The target is a PaaI family thioesterase from Nitratireductor sp.

Target sequence: MDTDKHPIEQYFSFKHPLTQFLPMEYVGLEDGLLTMNIDVPGHFVAEPATGAVHSGFATLVLDTVLGGAVLGHIKLSQPIATVGLTTQHMRRAVKGEKLVCRARLEGIHRNMAHMSGQLAAAGGEMLSTATGTFMIGTRAKPLGARL

Starting minibinder: SRRRLRRLAREMARRGIDVEIDVDPETGVLTVRIRARPGVGPRTFRAFRREAARLLAQARAAGDPDLAELFEALIIAMRFYEVFKTKEIRFY

However plausible they look, all the structures and binding effects here are computed, not measured.

The first mutant, T27I+F84Y+Y92T, is predicted to perform better against the target than the starting design. On the binder's third helix, Tyr84 keeps the old phenylalanine's contact with target Pro7 and Lys75. Terminal Thr92 gives up the tyrosine's hold on target Ser77, Gln78 and Pro79, and loop residue Ile27 makes no lasting contact. The binder shifts, bringing its Phe80 against target Tyr11 and its Ala73 against target Phe14. That reseating may be the benefit, though no single swap can be credited. This becomes the parent, the design that further swaps build on.

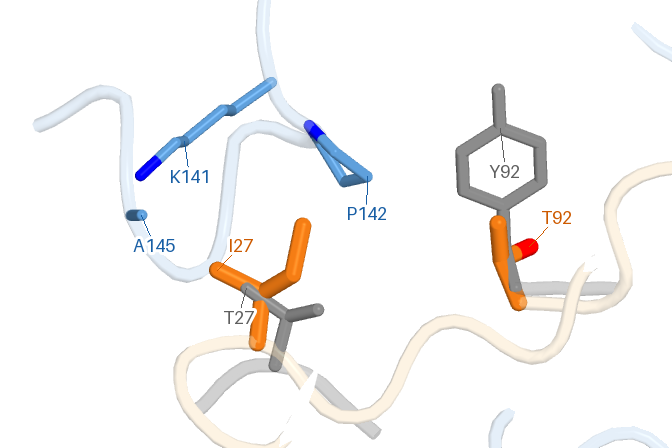
Y92T and T27I near target Lys141, Pro142 and Ala145, with the old binder overlaid on the new pose, old side chains gray, new ones orange and target residues blue. Throughout, dashed lines are the polar contacts of just the one model drawn; the text follows the consensus of the predictions, so the two can differ.

With F80L+Y84F+K87D in place, the binder is predicted to underperform the parent badly, and no reliable complex emerges. In the parent, Phe80 on the third helix lies against target Pro7, Ile8, Tyr11, Lys75 and Leu76, a patch that leucine probably fills less well than a broad ring. Binder residue 84 also loses its hydroxyl and loop residue 87 reverses charge, so the blame can't be assigned.

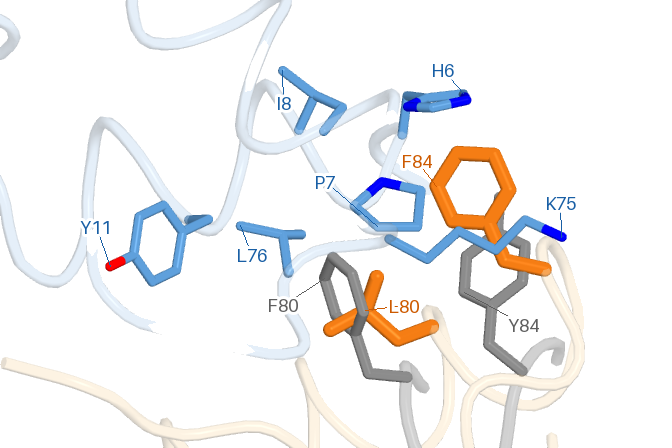
F80L and Y84F with target His6, Pro7, Ile8, Tyr11, Lys75 and Leu76.

R79Y+F80V+I89V comes out as a strongly affinity-reducing change in the prediction, again without a trustworthy pose. The parent's Arg79, on the third helix, hydrogen-bonds to the backbone of target Asp4 and Lys5, which tyrosine is poorly equipped to copy. The valines also shrink both Phe80 and Ile89, binder residues that touch target Leu76, likely leaving a gap.

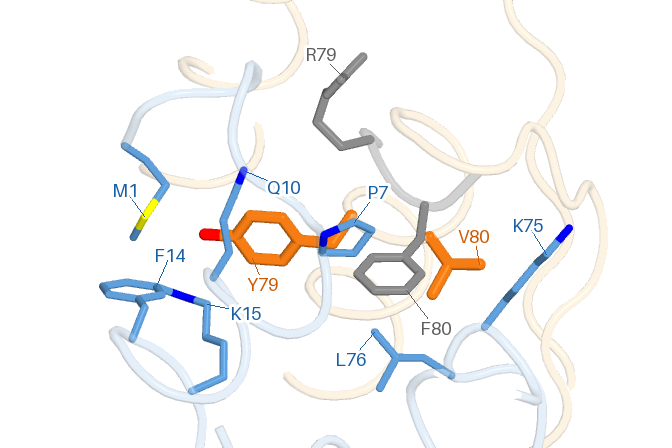
R79Y and F80V with target Pro7, Gln10, Phe14, Lys75 and Leu76.

In the modelled complex, R49M+F80E+T92V binds far less favorably than the parent and has no dependable placement. Methionine can't reproduce the salt bridge from Arg49, on the binder's second helix, to target Asp4. Glu80 puts a charge where a ring met mostly nonpolar surface, which I suspect costs more. Binder Thr92 only grazed the target to begin with.

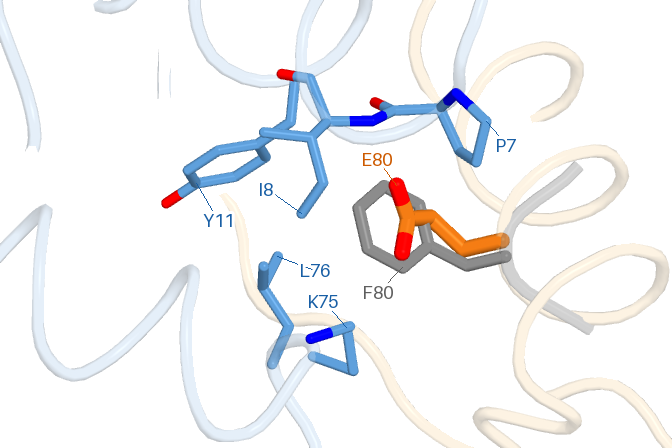
F80E overlaid on the parent's pose, with target Pro7, Ile8, Tyr11, Lys75 and Leu76.

For L70R+Y81M+Y84F, the predicted hold on the target is much looser, with no convincing docking. Binder Leu70 and Tyr81 have no stable target contacts, and the starting design docked with Phe84, so the contacts don't explain this. Perhaps the swaps at 70 and 81 disturb how the third helix sits within the binder.

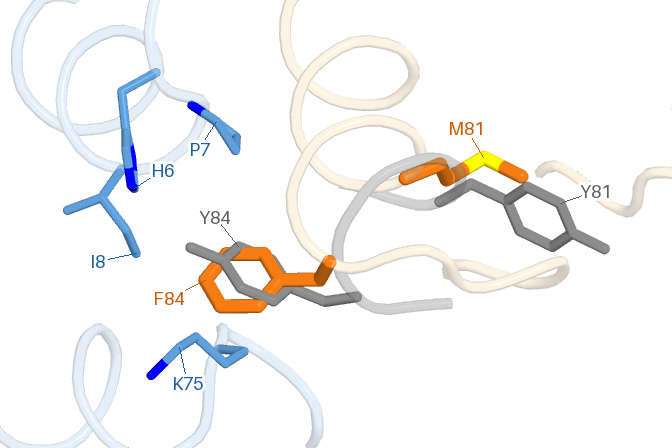
Y84F and Y81M overlaid on the parent's pose, with target His6, Pro7, Ile8 and Lys75.

Next is E72I+T86Y, and the predicted call is sharply reduced binding, with the pose left uncertain. The parent's Glu72, on the third helix, rests against target Met1 and Phe14, while its loop residue Thr86 hydrogen-bonds to the backbone of target Lys75. Isoleucine sounds reasonable beside nonpolar partners, but a long tyrosine is unlikely to put its hydroxyl where threonine did. Either swap could be responsible.

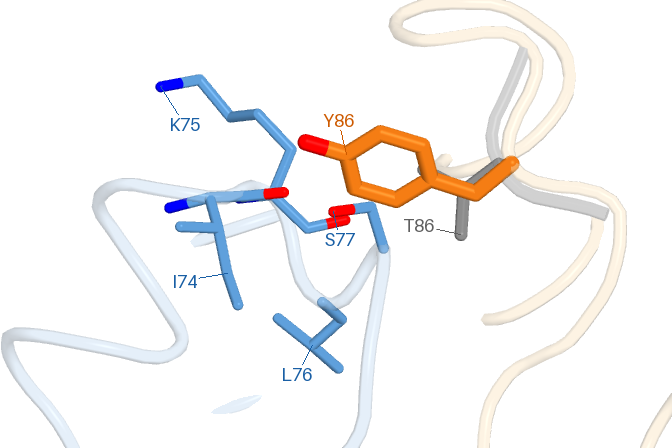
T86Y overlaid on the parent's pose, with target Ile74, Lys75, Leu76 and Ser77.

Against the target, F80Y+I89L is predicted to perform far worse than the parent, and it finds no credible pose. Both swaps look conservative: an added hydroxyl at binder position 80 and different branching at 89, on the third strand. Both original residues touch target Leu76, though, so I infer that the fit there depends on exact shape as well as hydrophobicity.

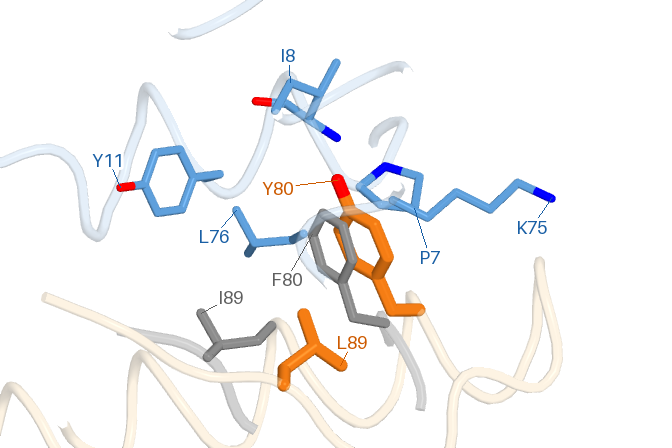
F80Y and I89L with target Pro7, Ile8, Tyr11, Lys75 and Leu76.

With E69F+I75Y on the third helix, the binder roughly matches the parent in predicted binding. Phe69 keeps the contact with target Phe14 and extends to His16 and Pro17. Tyr75 trades nonpolar contact with target Met1 and Thr3 for hydrogen bonds to their backbone and to Asp2. Meanwhile, binder Arg49 leaves target Thr3 and Asp4 to pair with Asp2. Gains and losses seem to cancel, and the parent stays.

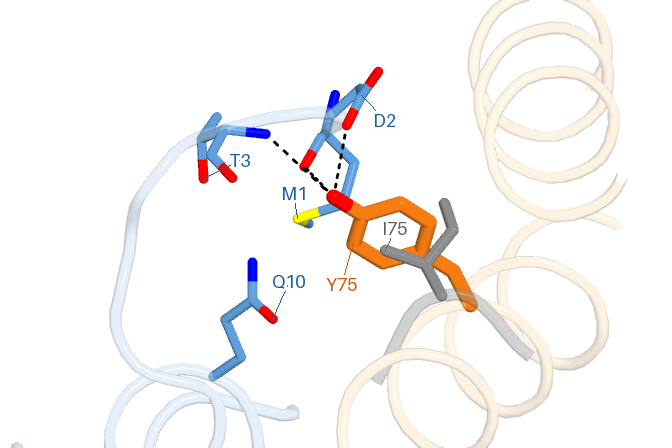
I75Y with target Met1, Asp2, Thr3 and Gln10.

R49N+R79L is predicted to be a heavily affinity-reducing change, leaving no well-defined complex. It removes both binder arginines that hold the target's N-terminal stretch from Thr3 to Lys5. Asparagine is short and uncharged, and leucine's side chain can't hydrogen-bond, so that stretch plausibly loses its anchoring.

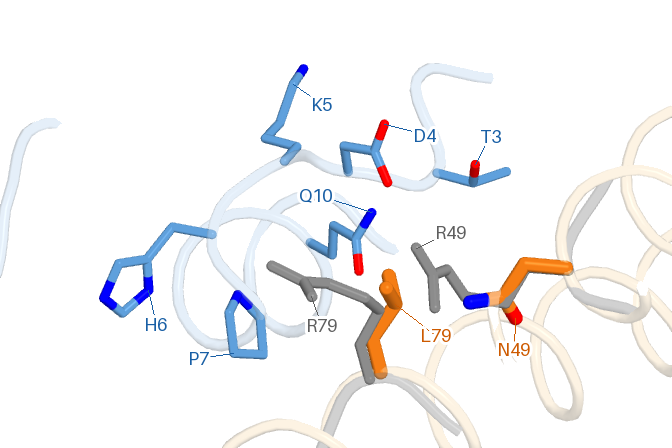
R79L and R49N overlaid on the parent's pose, with target Thr3 through Pro7 and Gln10.

Modelled with the target, E72Y+R79Q+F80D binds much less favorably than the parent, and its position can't be trusted. Along the binder's third helix, Tyr72 adds bulk where glutamate met target Met1 and Phe14, Gln79 has less reach than arginine, and Asp80 brings a charge to the nonpolar patch around target Leu76. Any of these could hurt.

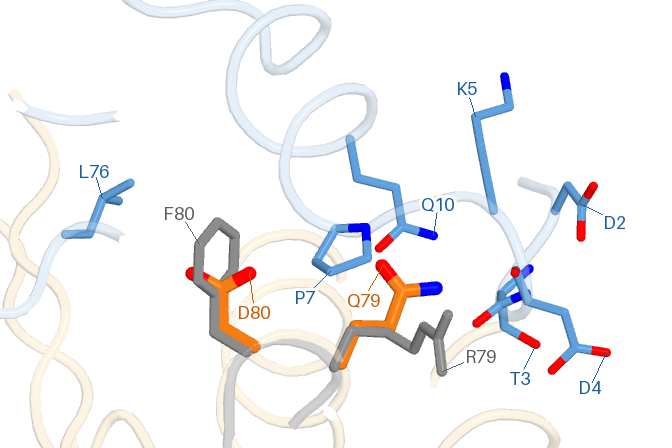
R79Q and F80D overlaid on the parent's pose, with target Asp2 through Lys5, Pro7, Gln10 and Leu76.

For I34L+R49Y, the predicted hold is much tighter. Tyr49 gives up arginine's salt bridge to target Asp4 and its hydrogen bond to the Thr3 backbone, and simply rests against Thr3. Leu34, on the binder's second strand, stays off the interface. The pose moves: binder Leu56 switches from target Met1 to Phe14, binder Ile75 reaches target Gln10, and binder Glu69 pairs with target Lys15. Better seating along this target helix may outweigh the lost bonds, though either swap could drive it. This is the new parent.

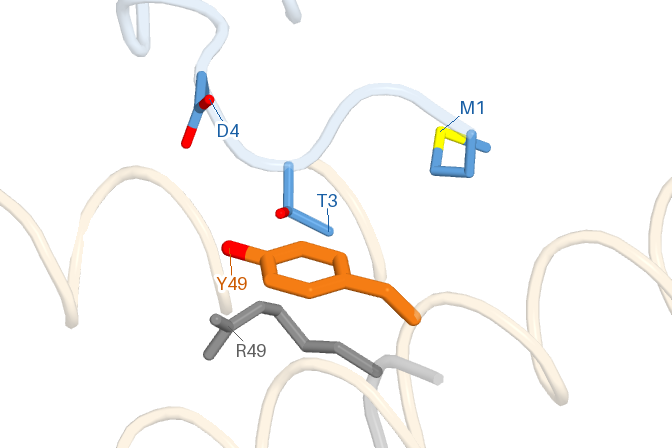
R49Y with target Met1, Thr3 and Asp4.

On to A9L+Y49R, where the prediction is reduced binding. Arg49 recovers its bonds to target Thr3 and Asp4, while Leu9 on the binder's first helix makes no persistent contact. Restoring a salt bridge evidently doesn't guarantee a gain. Since the binder still has Leu34, this suggests that Tyr49 contributes to the parent's advantage, although A9L muddies the comparison.

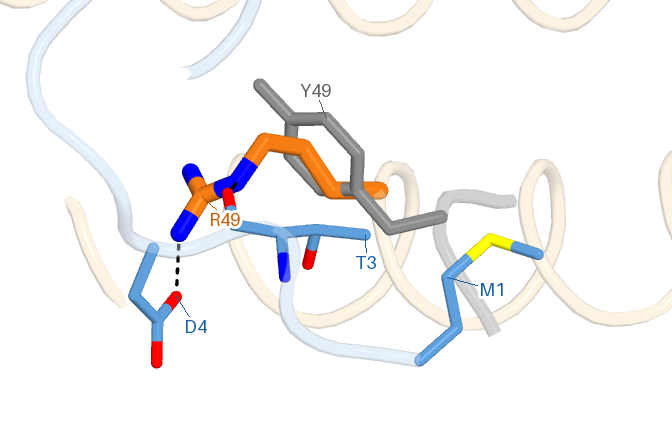
Y49R with target Met1, Thr3 and Asp4.

Against the target, D24Y+Y49Q+R79Q is computed to perform far worse than the parent. Tyr24, on the binder's first strand, finds new contacts with target Pro142, Leu143 and Gly144. But Gln49 lets go of target Thr3, and Gln79 keeps only target Pro7, losing arginine's backbone bonds to Thr3 and Lys5. The pose shifts, and the new peripheral patch apparently can't compensate.

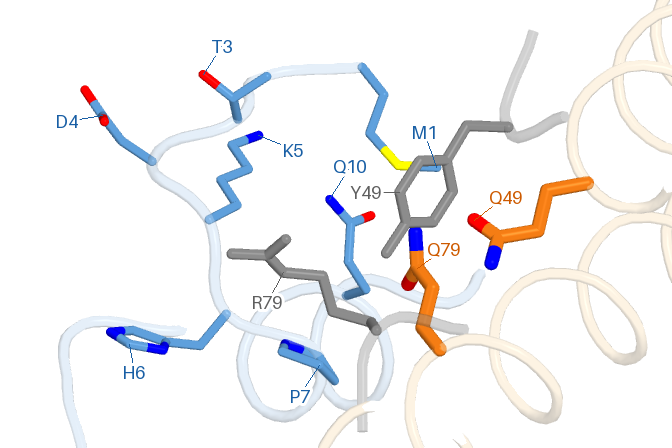
R79Q and Y49Q with target Met1, Thr3 through Pro7, and Gln10.

With A53E+V83E in place, the binder is expected to underperform the parent. Glu53 on the second helix keeps alanine's contact with target Met1 and adds a hydrogen bond to its backbone. Glu83 on the third helix loses valine's contact with target Pro7, and the binder shifts. A bond to a chain end is probably poor payment for nonpolar cover on a proline ring.

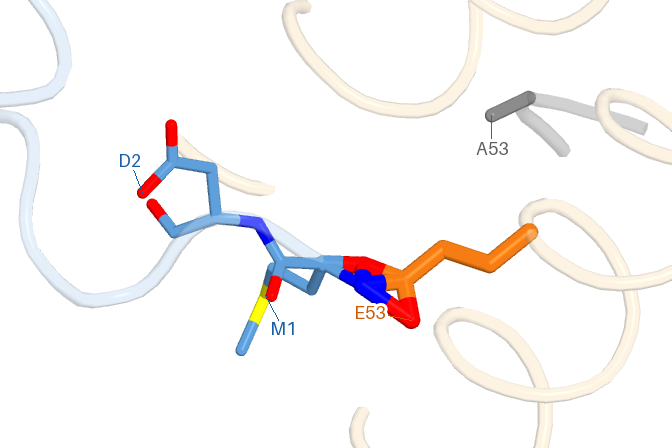
A53E with target Met1 and Asp2.

R60P+R90Q is a strongly affinity-reducing change in the model. The parent's Arg90, on the third strand, pairs backbone to backbone with target Leu76 and hydrogen-bonds to Gln78, whereas Gln90 only brushes the target. Binder Arg60 had little contact to lose, but proline may distort the second helix. Either could account for the displaced pose, which also breaks the salt bridge from binder Glu69 to target Lys15.

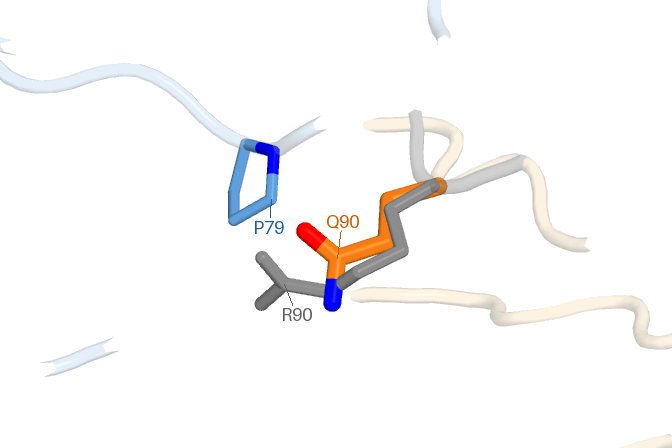
R90Q with target Pro79, the old binder overlaid on the new pose.

In the computed complex, V83A+Y84F binds far less favorably than the parent. Binder Ala83 no longer reaches target Pro7. Phe84 still touches target Pro7 and Lys75 but loses His6, to which this parent's Tyr84 hydrogen-bonds. The binder slips, and its Leu56 and Ile75 leave target Phe14. These small trims seem to loosen the third helix well beyond the swapped sites.

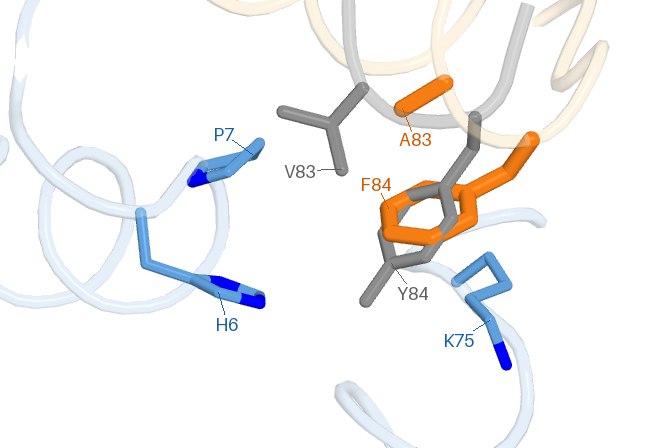
Y84F and V83A with target His6, Pro7 and Lys75.

For D24L+Y84L+F91L, the predicted hold is much looser, and no binding mode can be relied on. Leu84 lacks the ring and hydroxyl that met target His6, while Leu91 on the third strand replaces a ring spanning target Lys15 and Leu76. Binder Asp24 had no regular contact, so the lost aromatics are the likelier cause.

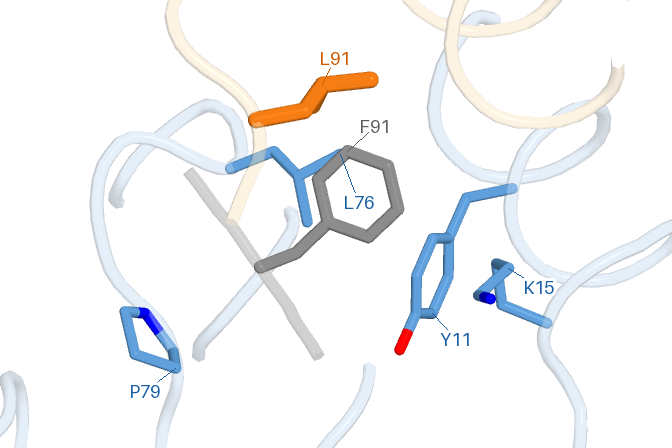
F91L overlaid on the parent's pose, with target Tyr11, Lys15, Leu76 and Pro79.

Then comes R79E+V83R, predicted to reduce binding severely, with no clear pose. Binder Glu79 can't donate arginine's hydrogen bonds to the target backbone, and it puts a negative charge near target Asp4. Binder Arg83 replaces a compact nonpolar contact on target Pro7 with a long charged chain. Both look like chemical mismatches.

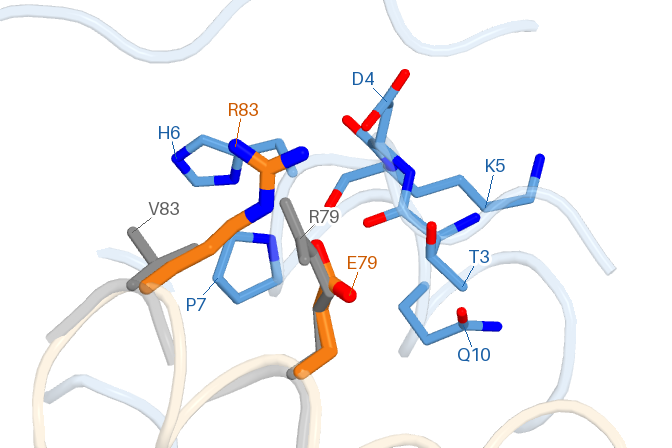
R79E and V83R overlaid on the parent's pose, with target Thr3 through Pro7 and Gln10.

Against the target, I27T+R79E+R90D is predicted to do far worse than the parent, without a believable complex. Besides reversing the charge at binder position 79, it puts a short aspartate, a poor strand former, where Arg90 met target Leu76 and Gln78. It also removes binder Ile27, which in this parent touches target Ala140. Their separate costs are unknown.

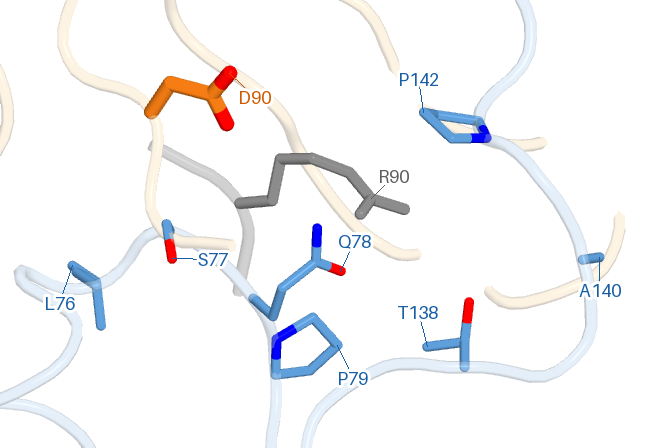
R90D overlaid on the parent's pose, with target Leu76 through Pro79, Thr138, Ala140 and Pro142.

The best design overall is the I34L+R49Y mutant, which carries T27I+I34L+R49Y+F84Y+Y92T relative to the start and is predicted to bind far better than it.

Final sequence: SRRRLRRLAREMARRGIDVEIDVDPEIGVLTVRLRARPGVGPRTFRAFYREAARLLAQARAAGDPDLAELFEALIIAMRFYEVYKTKEIRFT

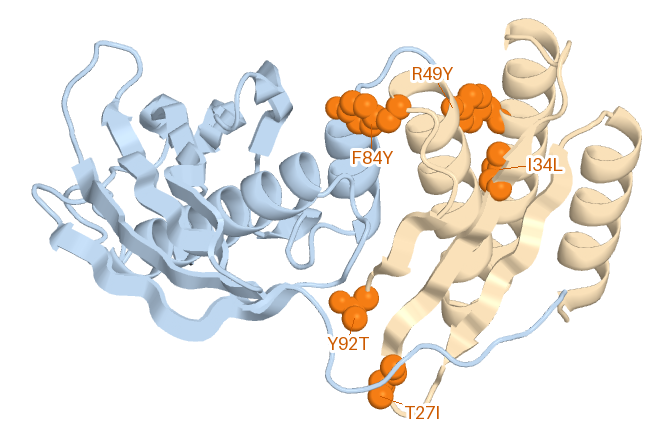
The whole final complex, target pale blue and binder pale orange, with side chains that differ from the start as orange spheres.

The predictions favor a binder whose third helix lies along the target's N-terminal helix while its third strand meets the loop around target Leu76. Every mutant combines several swaps, so preferences at single positions are inferences.

On the binder, the predictions favor phenylalanine at 80 for the patch around target Pro7, Ile8 and Leu76, valine at 83 to cover Pro7, and tyrosine at 84 to pack and hydrogen-bond at His6. Position 79 wants arginine's reach and hydrogen-bond donors for the target's N-terminal backbone, while 49 does best with a tyrosine against target Thr3. Nonpolar Leu56, Ile75 and Ile76 cover target Phe14, with Glu69 pairing with target Lys15, although positions 69 and 75 tolerate aromatics when swapped together. On the strand, keep Ile89 and Phe91 against target Leu76 and Arg90 beside target Gln78.

The same predictions argue against replacing binder Phe80 or Arg79, putting a charge at 83, trimming the rings at 84 and 91, or adding proline to the second helix. Extra bonds to the target's first few residues look less valuable than a snug fit around its Pro7, Phe14 and Leu76.